# A two-helix minibinder against a Geotoga petraea coiled-coil protein

The target is a t-SNARE coiled-coil homology domain-containing protein from Geotoga petraea, and the sequence used may be just one domain of it. The site runs along two long helical stretches and the turn between them.

Target sequence: MKITNLNTSTEDMTAVSEEQSAGIQEINSNIEDISKNIENISAQLKEGSTLVNAQAQASQQVSASAEELSASAESLNELVKKFKTK

The starting binder had 83 residues, forming two helices joined by a loop: SEEELLKEILKVDKKNAKQLKTIKSAAKEIKKLAEEQIEEIPEVADNAKAIIKNADNIIDIAEASIKRIDKHAKKIEELLASS

This is the structural model for those sequences.
């Protein structure tokens, strides 16, 4: 029972790590699209707008969090590798 | 040790869930601002609608990922409690 649960938990950890990597890539793609659309909106306006600046700040926060999440996902992969090689 | 590795993985799970909640909150703000753009600046409505679609995608991905991380963290906590 405990050995079977440990093997299942290792497979779950690998699956979560792979899903996190895929999810991060999709989030990054959506951020790139948002950034392009924010640039287009900025070009359509005669003057800068508080809304454009707020969206840019929020987009930068998503990007920074995604970078930290990407680094953390790499750490998770390394931890899972150490667990599997024991 | 296996126990130490499980505890480290649990720490990473909690950090990742926190980062995903931050991403979700920021995407909701981006969506709210885009909804205001549609109402106030009709010229940019098409671009603002595209932003909303991308923000909704980010929100959906973050929610699903948080759910999976929470389930995974629970399993690790059960393993630690049974050892």
């Amino acid at each position: 029972m405990k050995i079977t649960n440990l093997n299942t938990s290792t497979e779950d950890m690998t699956a979560v790590s792979e899903e996190q990597s895929a999810g991060i890539q999709e989030i990054n793609s959506n951020i790139e699209d948002i950034s392009k659309n924010i640039e287009n909106i900025s070009a359509q306006l005669k003057e800068g707008s508080t809304l454009v600046n707020a969206q840019a700040q929020a987009s930068q926060q998503v990007s920074a969090s995604a970078e930290e999440l990407s680094a953390s996902a790499e750490s998770l992969n390394e931890l899972v590798k150490k667990f599997k090689t024991k | 040790s296996e126990e130490e590795l499980l505890k480290e993985i649990l720490k990473v799970d909690k950090k990742n869930a926190k980062q995903l909640k931050t991403i979700k909150s920021a995407a909701k703000e981006i969506k709210k601002l885009a909804e205001e753009q549609i109402e106030e600046i009709p010229e940019v409505a098409d671009n603002a609608k595209a932003i909303i679609k991308n923000a909704d995608n980010i929100i959906d991905i973050a929610e699903a990922s948080i759910k999976r991380i929470d389930k995974h963290a629970k399993k690790i906590e059960e393993l630690l409690a049974s050892s």

All structures and binding effects here came from computation, not from measurement. At each step, a script changed the binder, and the variant was compared with the incumbent, the best design up to that point.

## The helices and the connecting loop

Step 1 combined A26N, I61V and R68H, which weakened predicted affinity for the target. Binder Ala26 had rested against target Gln61, binder Ile61 against target Gly23, Glu26 and Ile27, and binder Arg68 had formed a salt bridge with target Glu19. The variant could not be placed reliably. A shorter valine and a mostly uncharged histidine may have cost contact, but neither was tested alone. The starting design stayed.

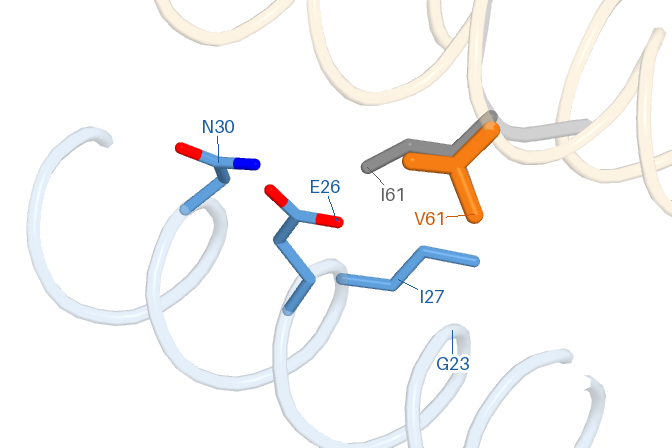
I61V beside target Gly23, Glu26, Ile27 and Asn30, with the old side chain in gray, the new one in orange and target residues in blue. Here and below, any dashes link polar atoms that lie close in one sampled model; a bond that most other predictions lack is treated as absent in the text.

With N16P and A27G introduced in step 2, modelled affinity held about steady. Binder Asn16 had hydrogen-bonded to target Gln20 and Ser72, whereas proline merely leaned on Ser72. Binder position 27 grazed target Val62 either way. Proline and glycine usually destabilize helices, and the contacts did not explain their tolerance here. Neither was kept.

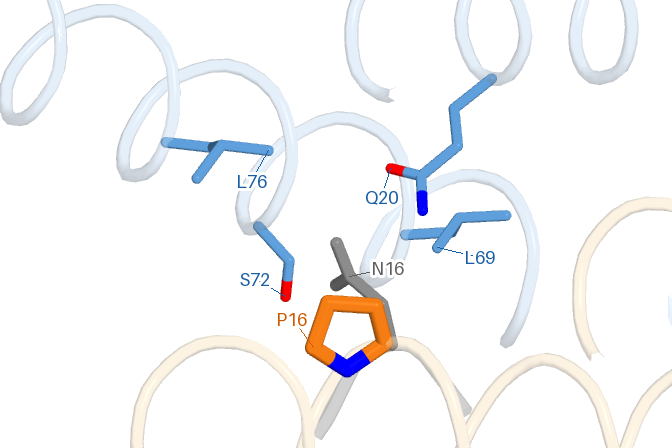
N16P with target Gln20, Leu69, Ser72 and Leu76.

For the Q19T, E43K and I58L variant of step 3, predicted affinity fell relative to the incumbent. Binder Gln19 had hydrogen-bonded to target Ser65 and Glu68, binder Glu43 had only brushed target Gln44, and binder Ile58 had sat against target Ile27 and Asn30. No dependable complex emerged to show which change mattered, and all were dropped.

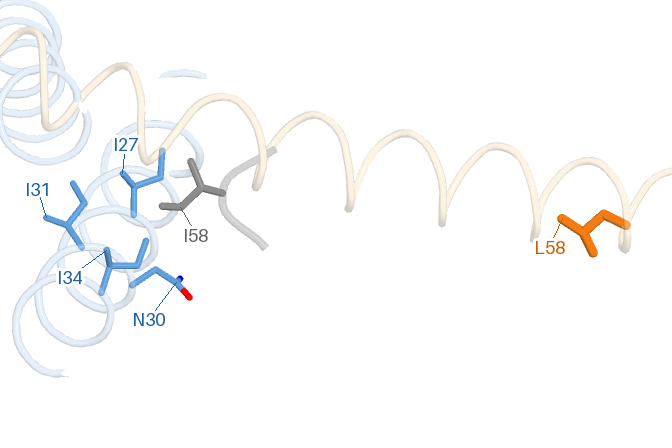
I58L laid onto the earlier pose, near target Ile27, Asn30, Ile31 and Ile34.

Following A26E, A34I and V44I in step 4, computed binding was reduced. Binder Ala26 had lain against target Gln61, binder Ala34 just within reach of target Gln55, and binder Val44, in the loop, against target Ile41 and Gln44. Each replacement was larger, so crowding was plausible, but the variant's placement was too uncertain to tell. It was discarded.

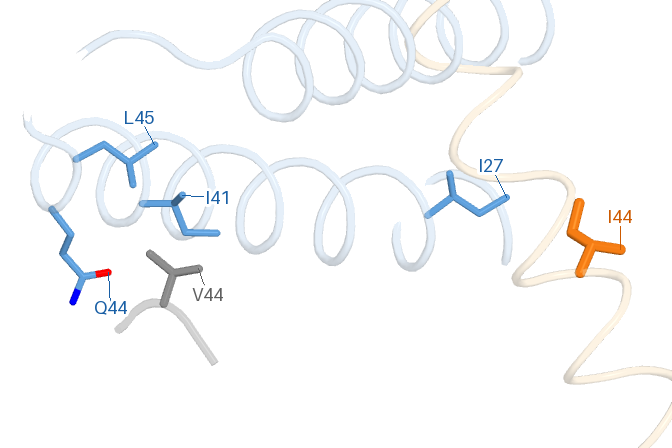
V44I laid onto the earlier pose, near target Ile41, Gln44 and Leu45.

## The ends and middle of helix 1

Step 5 made E2K, Q37E and K75L, and predicted binding improved. Binder Lys2 kept the contact with target Phe83 and also reached target Lys86. Binder Glu37 preserved the glutamine's contact with target Leu51 and hydrogen bond to target Gln55. Binder Leu75 gave up a salt bridge to target Asp12, leaving only a faint touch there and at target Ser9. The contacts offered no clear reason for the gain, and all three changes entered the incumbent.

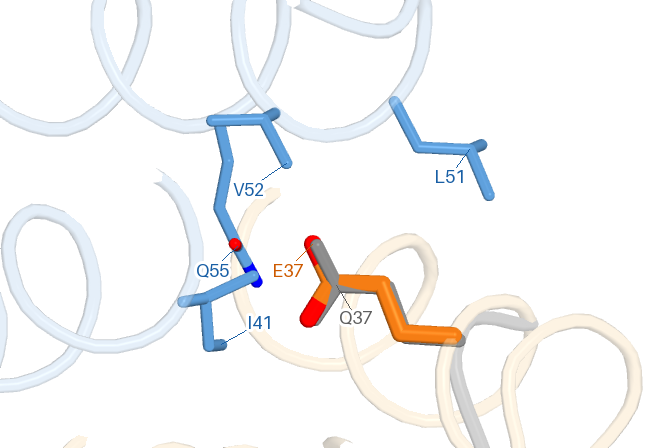
Q37E with target Ile41, Leu51, Val52 and Gln55.

Step 6, A26G with E36K, left expected affinity essentially as it was. Binder Gly26 lost the contact with target Gln61, while binder Lys36 lay against target Leu51 as the glutamate had, suggesting that charge mattered little there. Position 26 had now tolerated shrinking, whereas both sets that enlarged it had fared worse. The incumbent stayed.

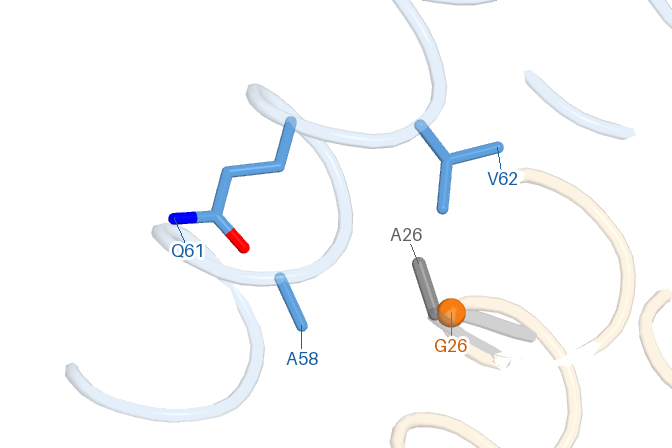
A26G with target Ala58, Gln61 and Val62.

With K2D and A50I introduced in step 7, predicted affinity hardly moved. Binder Asp2 added a salt bridge to target Lys86, and binder Ile50 made firmer contact with target Asn37 than alanine had. Salt bridges near chain ends often add little, since water competes for both charges. The pair was not adopted.

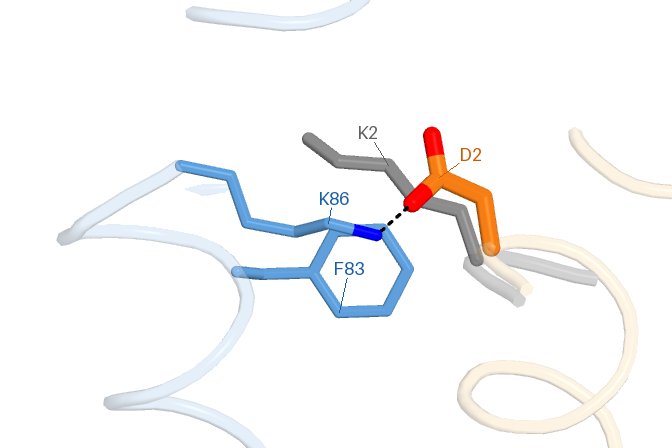
K2D with target Phe83 and Lys86.

For step 8's Q19M and E36A variant, modelled affinity stayed level. Binder Met19 traded the glutamine's hydrogen bonds for nonpolar contact with target Glu68 and Leu69, suggesting that those bonds were replaceable. Binder Ala36 still reached target Leu51. The incumbent was retained.

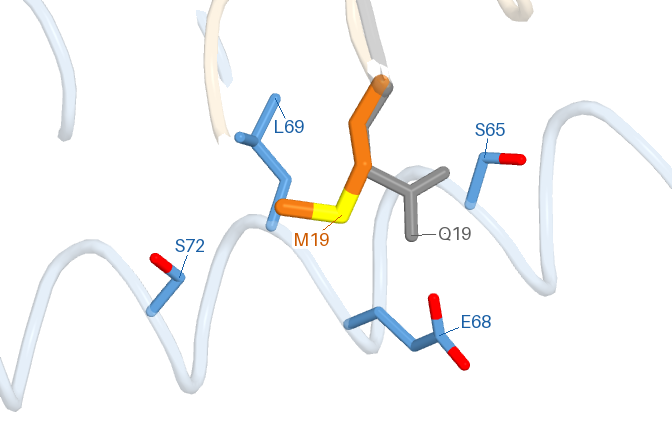
Q19M with target Ser65, Glu68, Leu69 and Ser72.

## Helix 2 and its partner helix

Following A34T, S65N and R68L in step 9, predicted binding was about the same. Binder Thr34 gained a hydrogen bond to target Gln55, but binder Ile30 lost its backbone bond to that residue, perhaps an even trade. Binder Asn65, like the serine, only skimmed the target. Binder Leu68 kept the arginine's contact with target Glu19 and added target Val16. None was carried forward.

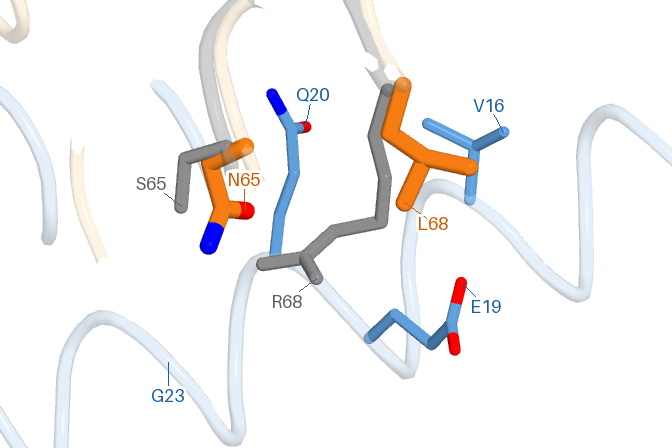
R68L and S65N with target Val16, Glu19, Gln20 and Gly23.

Step 10 brought L20Q, A50N and I51G, and predicted binding was severely impaired. Binder Leu20 had covered target Leu69, and binder Ile51 had nestled against target Ile34 and Asn37, which binder Ala50 scarcely reached. The variant had no trustworthy bound structure. Removing both hydrophobic side chains was the likely cause, though their shares could not be separated. The set was rejected.

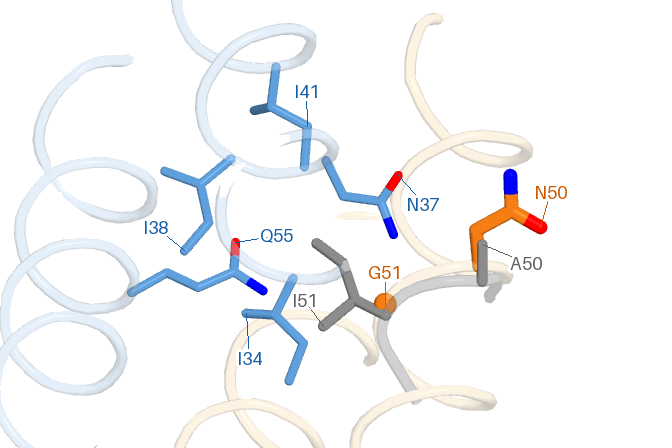
I51G and A50N with target Ile34, Asn37, Ile38, Ile41 and Gln55.

Step 11, Q19I alone, greatly improved predicted affinity. In place of the glutamine's hydrogen bonds, binder Ile19 fitted against target Ser65, Glu68 and Leu69. It probably buried this patch without the cost of stripping water from an amide. Greasiness alone seemed insufficient: flexible methionine had brought no gain and the smaller, polar threonine had been in a losing set, although both came with other changes. Q19I joined the incumbent.

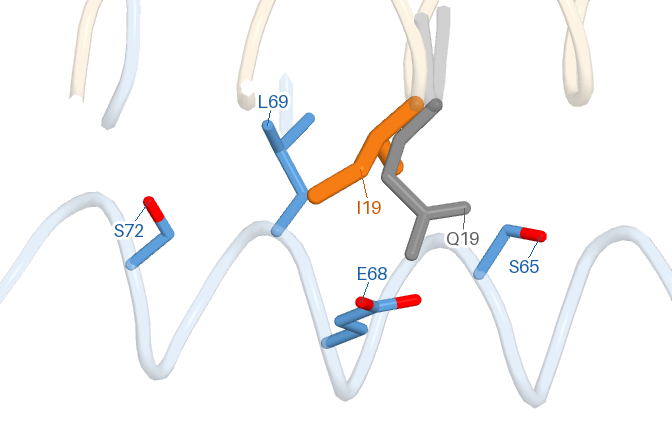
Q19I with target Ser65, Glu68, Leu69 and Ser72.

With L5A and A34Y introduced in step 12, computed affinity fell sharply. Binder Leu5 had lain across target Lys82, Phe83 and Lys86, and binder Ala34 had only grazed target Gln55. The variant could not be docked with any certainty. Alanine may have uncovered the target's phenylalanine, or tyrosine may have been too bulky for a position where only alanine and threonine had appeared without loss. Both were dropped.

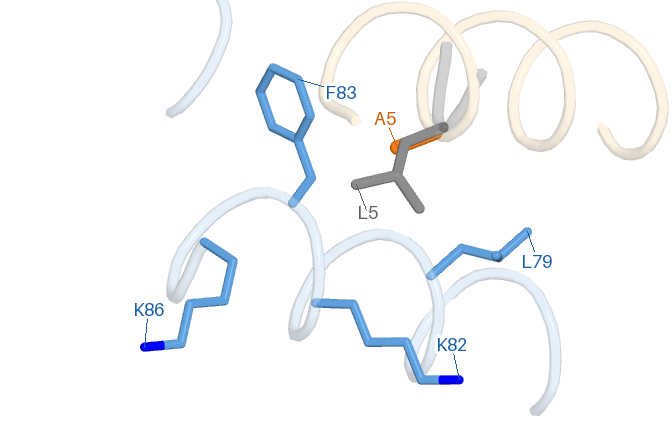
L5A with target Leu79, Lys82, Phe83 and Lys86.

For the K15E, S65A and R68L variant in step 13, predicted affinity declined. Binder positions 15 and 65 lost their faint contacts with the target. Binder Leu68 still met target Val16 and Glu19 but lacked the arginine's salt bridge to Glu19. Since R68L had been tolerated in step 9, it could not simply be blamed, and a new negative charge near target Glu68 may have contributed. The incumbent stood.

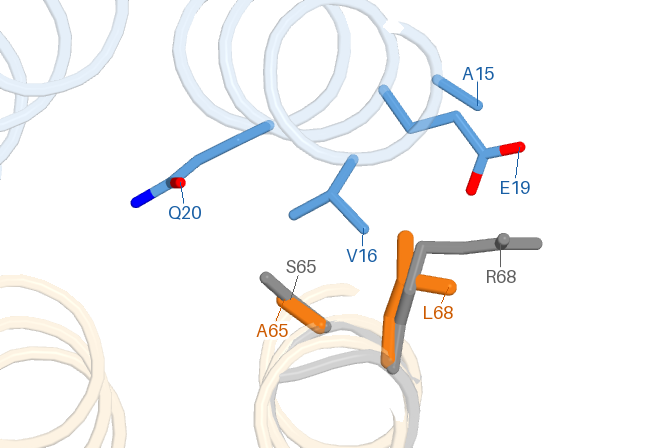
R68L and S65A with target Ala15, Val16, Glu19 and Gln20.

## Polar contacts along the helices

Following E37D in step 14, modelled binding was greatly reduced. Binder Asp37 kept both the contact with target Leu51 and the hydrogen bond to target Gln55, so local contacts did not explain the drop. Farther off, binder Ile58 lost target Ile31 and binder Arg68 lost target Val16. Aspartate is shorter and a poorer helix former than glutamate or glutamine, which may have strained the fit. Glutamate stayed.

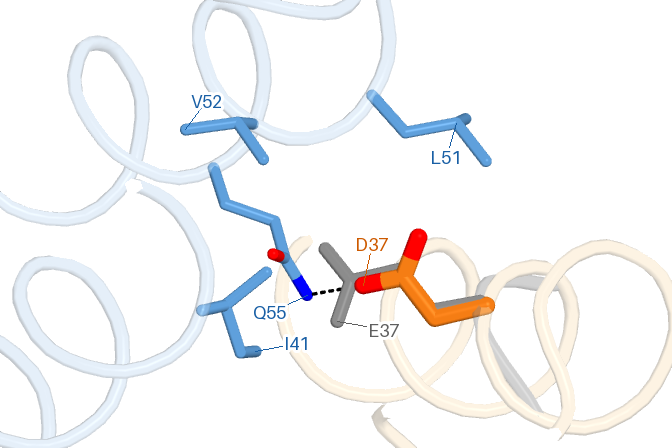
E37D with target Ile41, Leu51, Val52 and Gln55.

Step 15 tried I19E, and expected binding was badly impaired. Binder Glu19 hydrogen-bonded to target Ser65 and still touched target Leu69, but it placed a negative charge beside target Glu68. Repulsion and the loss of the isoleucine's close nonpolar fit probably outweighed the new bond. Isoleucine was retained.

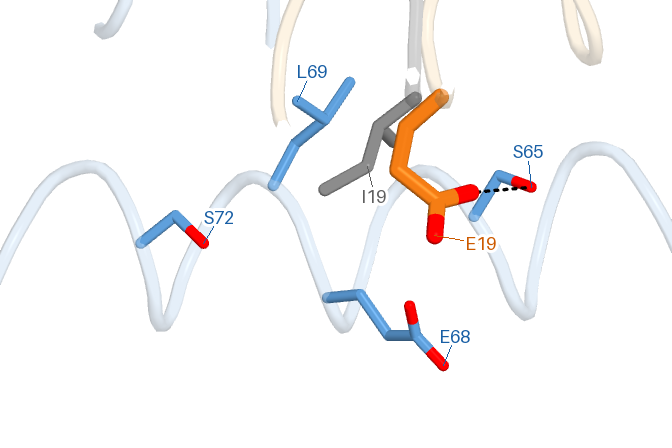
I19E with target Ser65, Glu68, Leu69 and Ser72.

Step 16, combining L33I, N54S and I76Y, improved predicted affinity. Binder Ile33 added target Leu51 to the leucine's contacts with target Ala54 and Gln55. Binder Ser54 lost a hydrogen bond to target Asn30 but stayed against it and target Ile34. Binder Tyr76 rested on target Met13, as the isoleucine had, and binder Ile9 newly reached target Phe83. Better packing may have paid for the lost bond, but no change could be singled out. This variant became the incumbent.

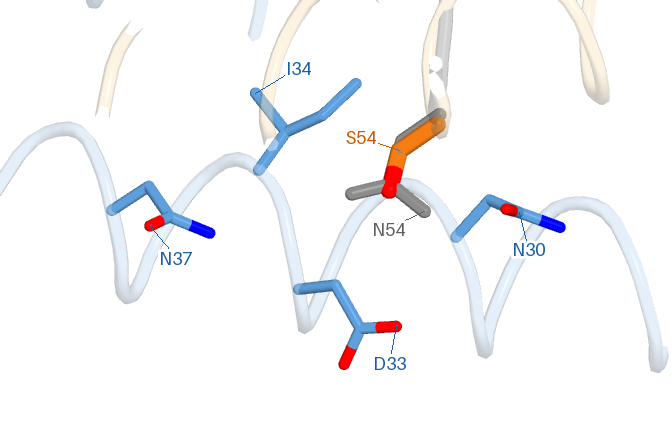
N54S with target Asn30, Asp33, Ile34 and Asn37.

## The termini and the helix faces

With E8A, H72S and S82N introduced in step 17, predicted affinity dropped steeply. Binder Ala8 still touched target Leu79. Binder Ser72 exchanged the histidine's contact with target Val16 for a hydrogen bond to target Glu19, and binder Asn82 lost the serine's backbone hydrogen bond to target Lys2. The binder also shifted, its own Lys2 leaving target Phe83 and Lys86, which suggested that this end had come loose. Nothing was kept.

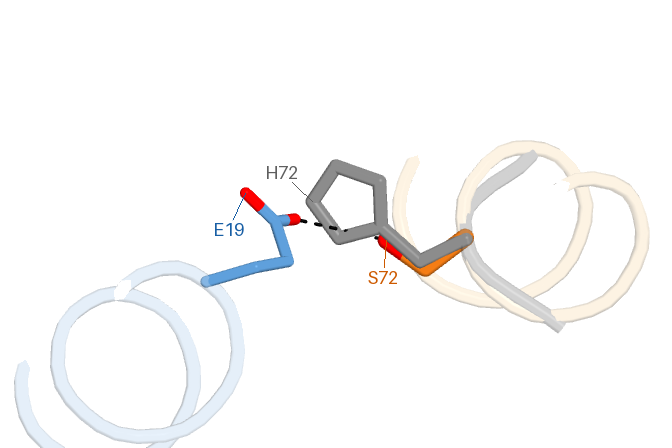
H72S near target Glu19, with the old binder laid onto the new pose.

For step 18's L5D and S82N variant, computed affinity fell far below the incumbent's. Binder Asp5 formed salt bridges with target Lys82 and Lys86 but gave up the leucine's contact with target Phe83, and binder Asn82 again lost hold of target Lys2. Both replacements of binder Leu5 had accompanied large losses, hinting that nonpolar cover mattered more than charge pairing, but so had both uses of S82N. The incumbent remained.

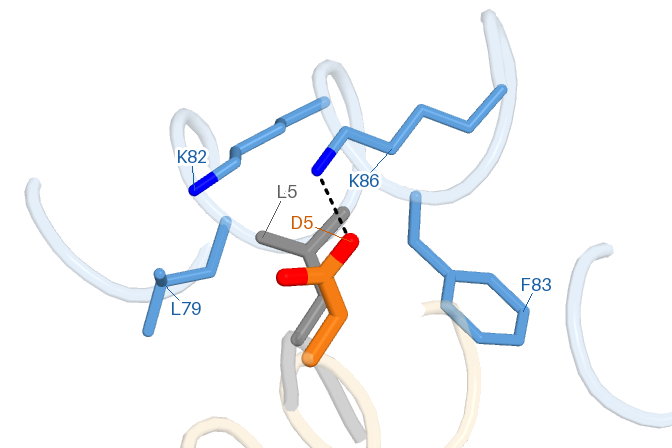
L5D with target Leu79, Lys82, Phe83 and Lys86.

Following I33L and S65L in step 19, predicted binding was enhanced. The restored binder Leu33 kept target Ala54 and Gln55 and released target Leu51, which binder Glu40 now touched. Binder Ser65 had made no lasting contact, whereas Leu65 lay against target Glu19, Gln20 and Gly23. It plausibly filled space that serine, asparagine and alanine had left open, though it was not tested alone. Both changes were kept.

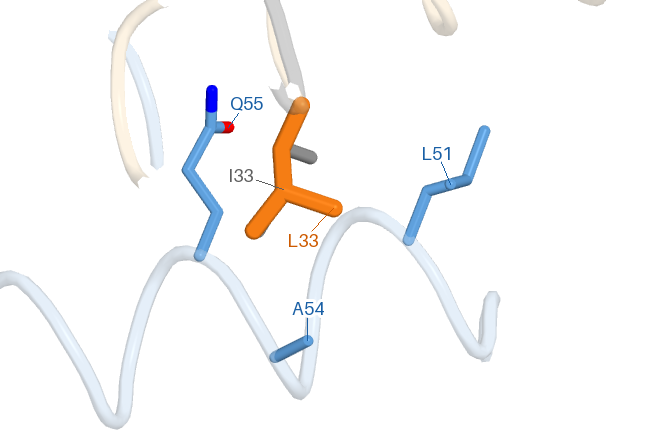
I33L with target Leu51, Ala54 and Gln55.

## The whole interface

The step 19 variant was the best design overall, with a confidently modelled interface and far better predicted binding than the start. It carried E2K, Q19I, Q37E, N54S, S65L, K75L and I76Y.

Final sequence: SKEELLKEILKVDKKNAKILKTIKSAAKEIKKLAEEEIEEIPEVADNAKAIIKSADNIIDIAEALIKRIDKHAKLYEELLASS

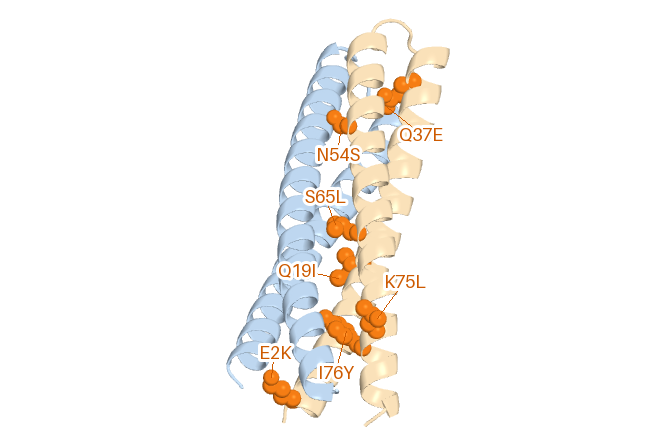
The final complex, with the target in pale blue, the binder in pale orange and the side chains that differ from the start as orange spheres.

The predictions favored a long nonpolar stripe on each binder helix. On helix 1, Leu5 and Ile9 covered the region around target Phe83, while Ile19 and Leu20 covered target Leu69. On helix 2, Ile51, Ile58 and Ile61 followed the target's Ile34 and Ile27, with Leu65 over target Gly23 and Tyr76 on target Met13. The clearest preference was for isoleucine at binder position 19, rather than a polar or acidic residue beside target Glu68.

Among polar binder positions, the predictions favored glutamate over aspartate at 37, facing target Gln55. Less certainly, they favored keeping Arg68 opposite target Glu19, His72 against target Val16 and Ser82 near target Lys2, with small residues at 26 and 34. Binder positions 2 and 36 appeared tolerant. The main thing to avoid was shrinking the hydrophobic side chains or trading them for polar ones, since new hydrogen bonds and salt bridges did not rescue predicted binding where nonpolar contact had been lost.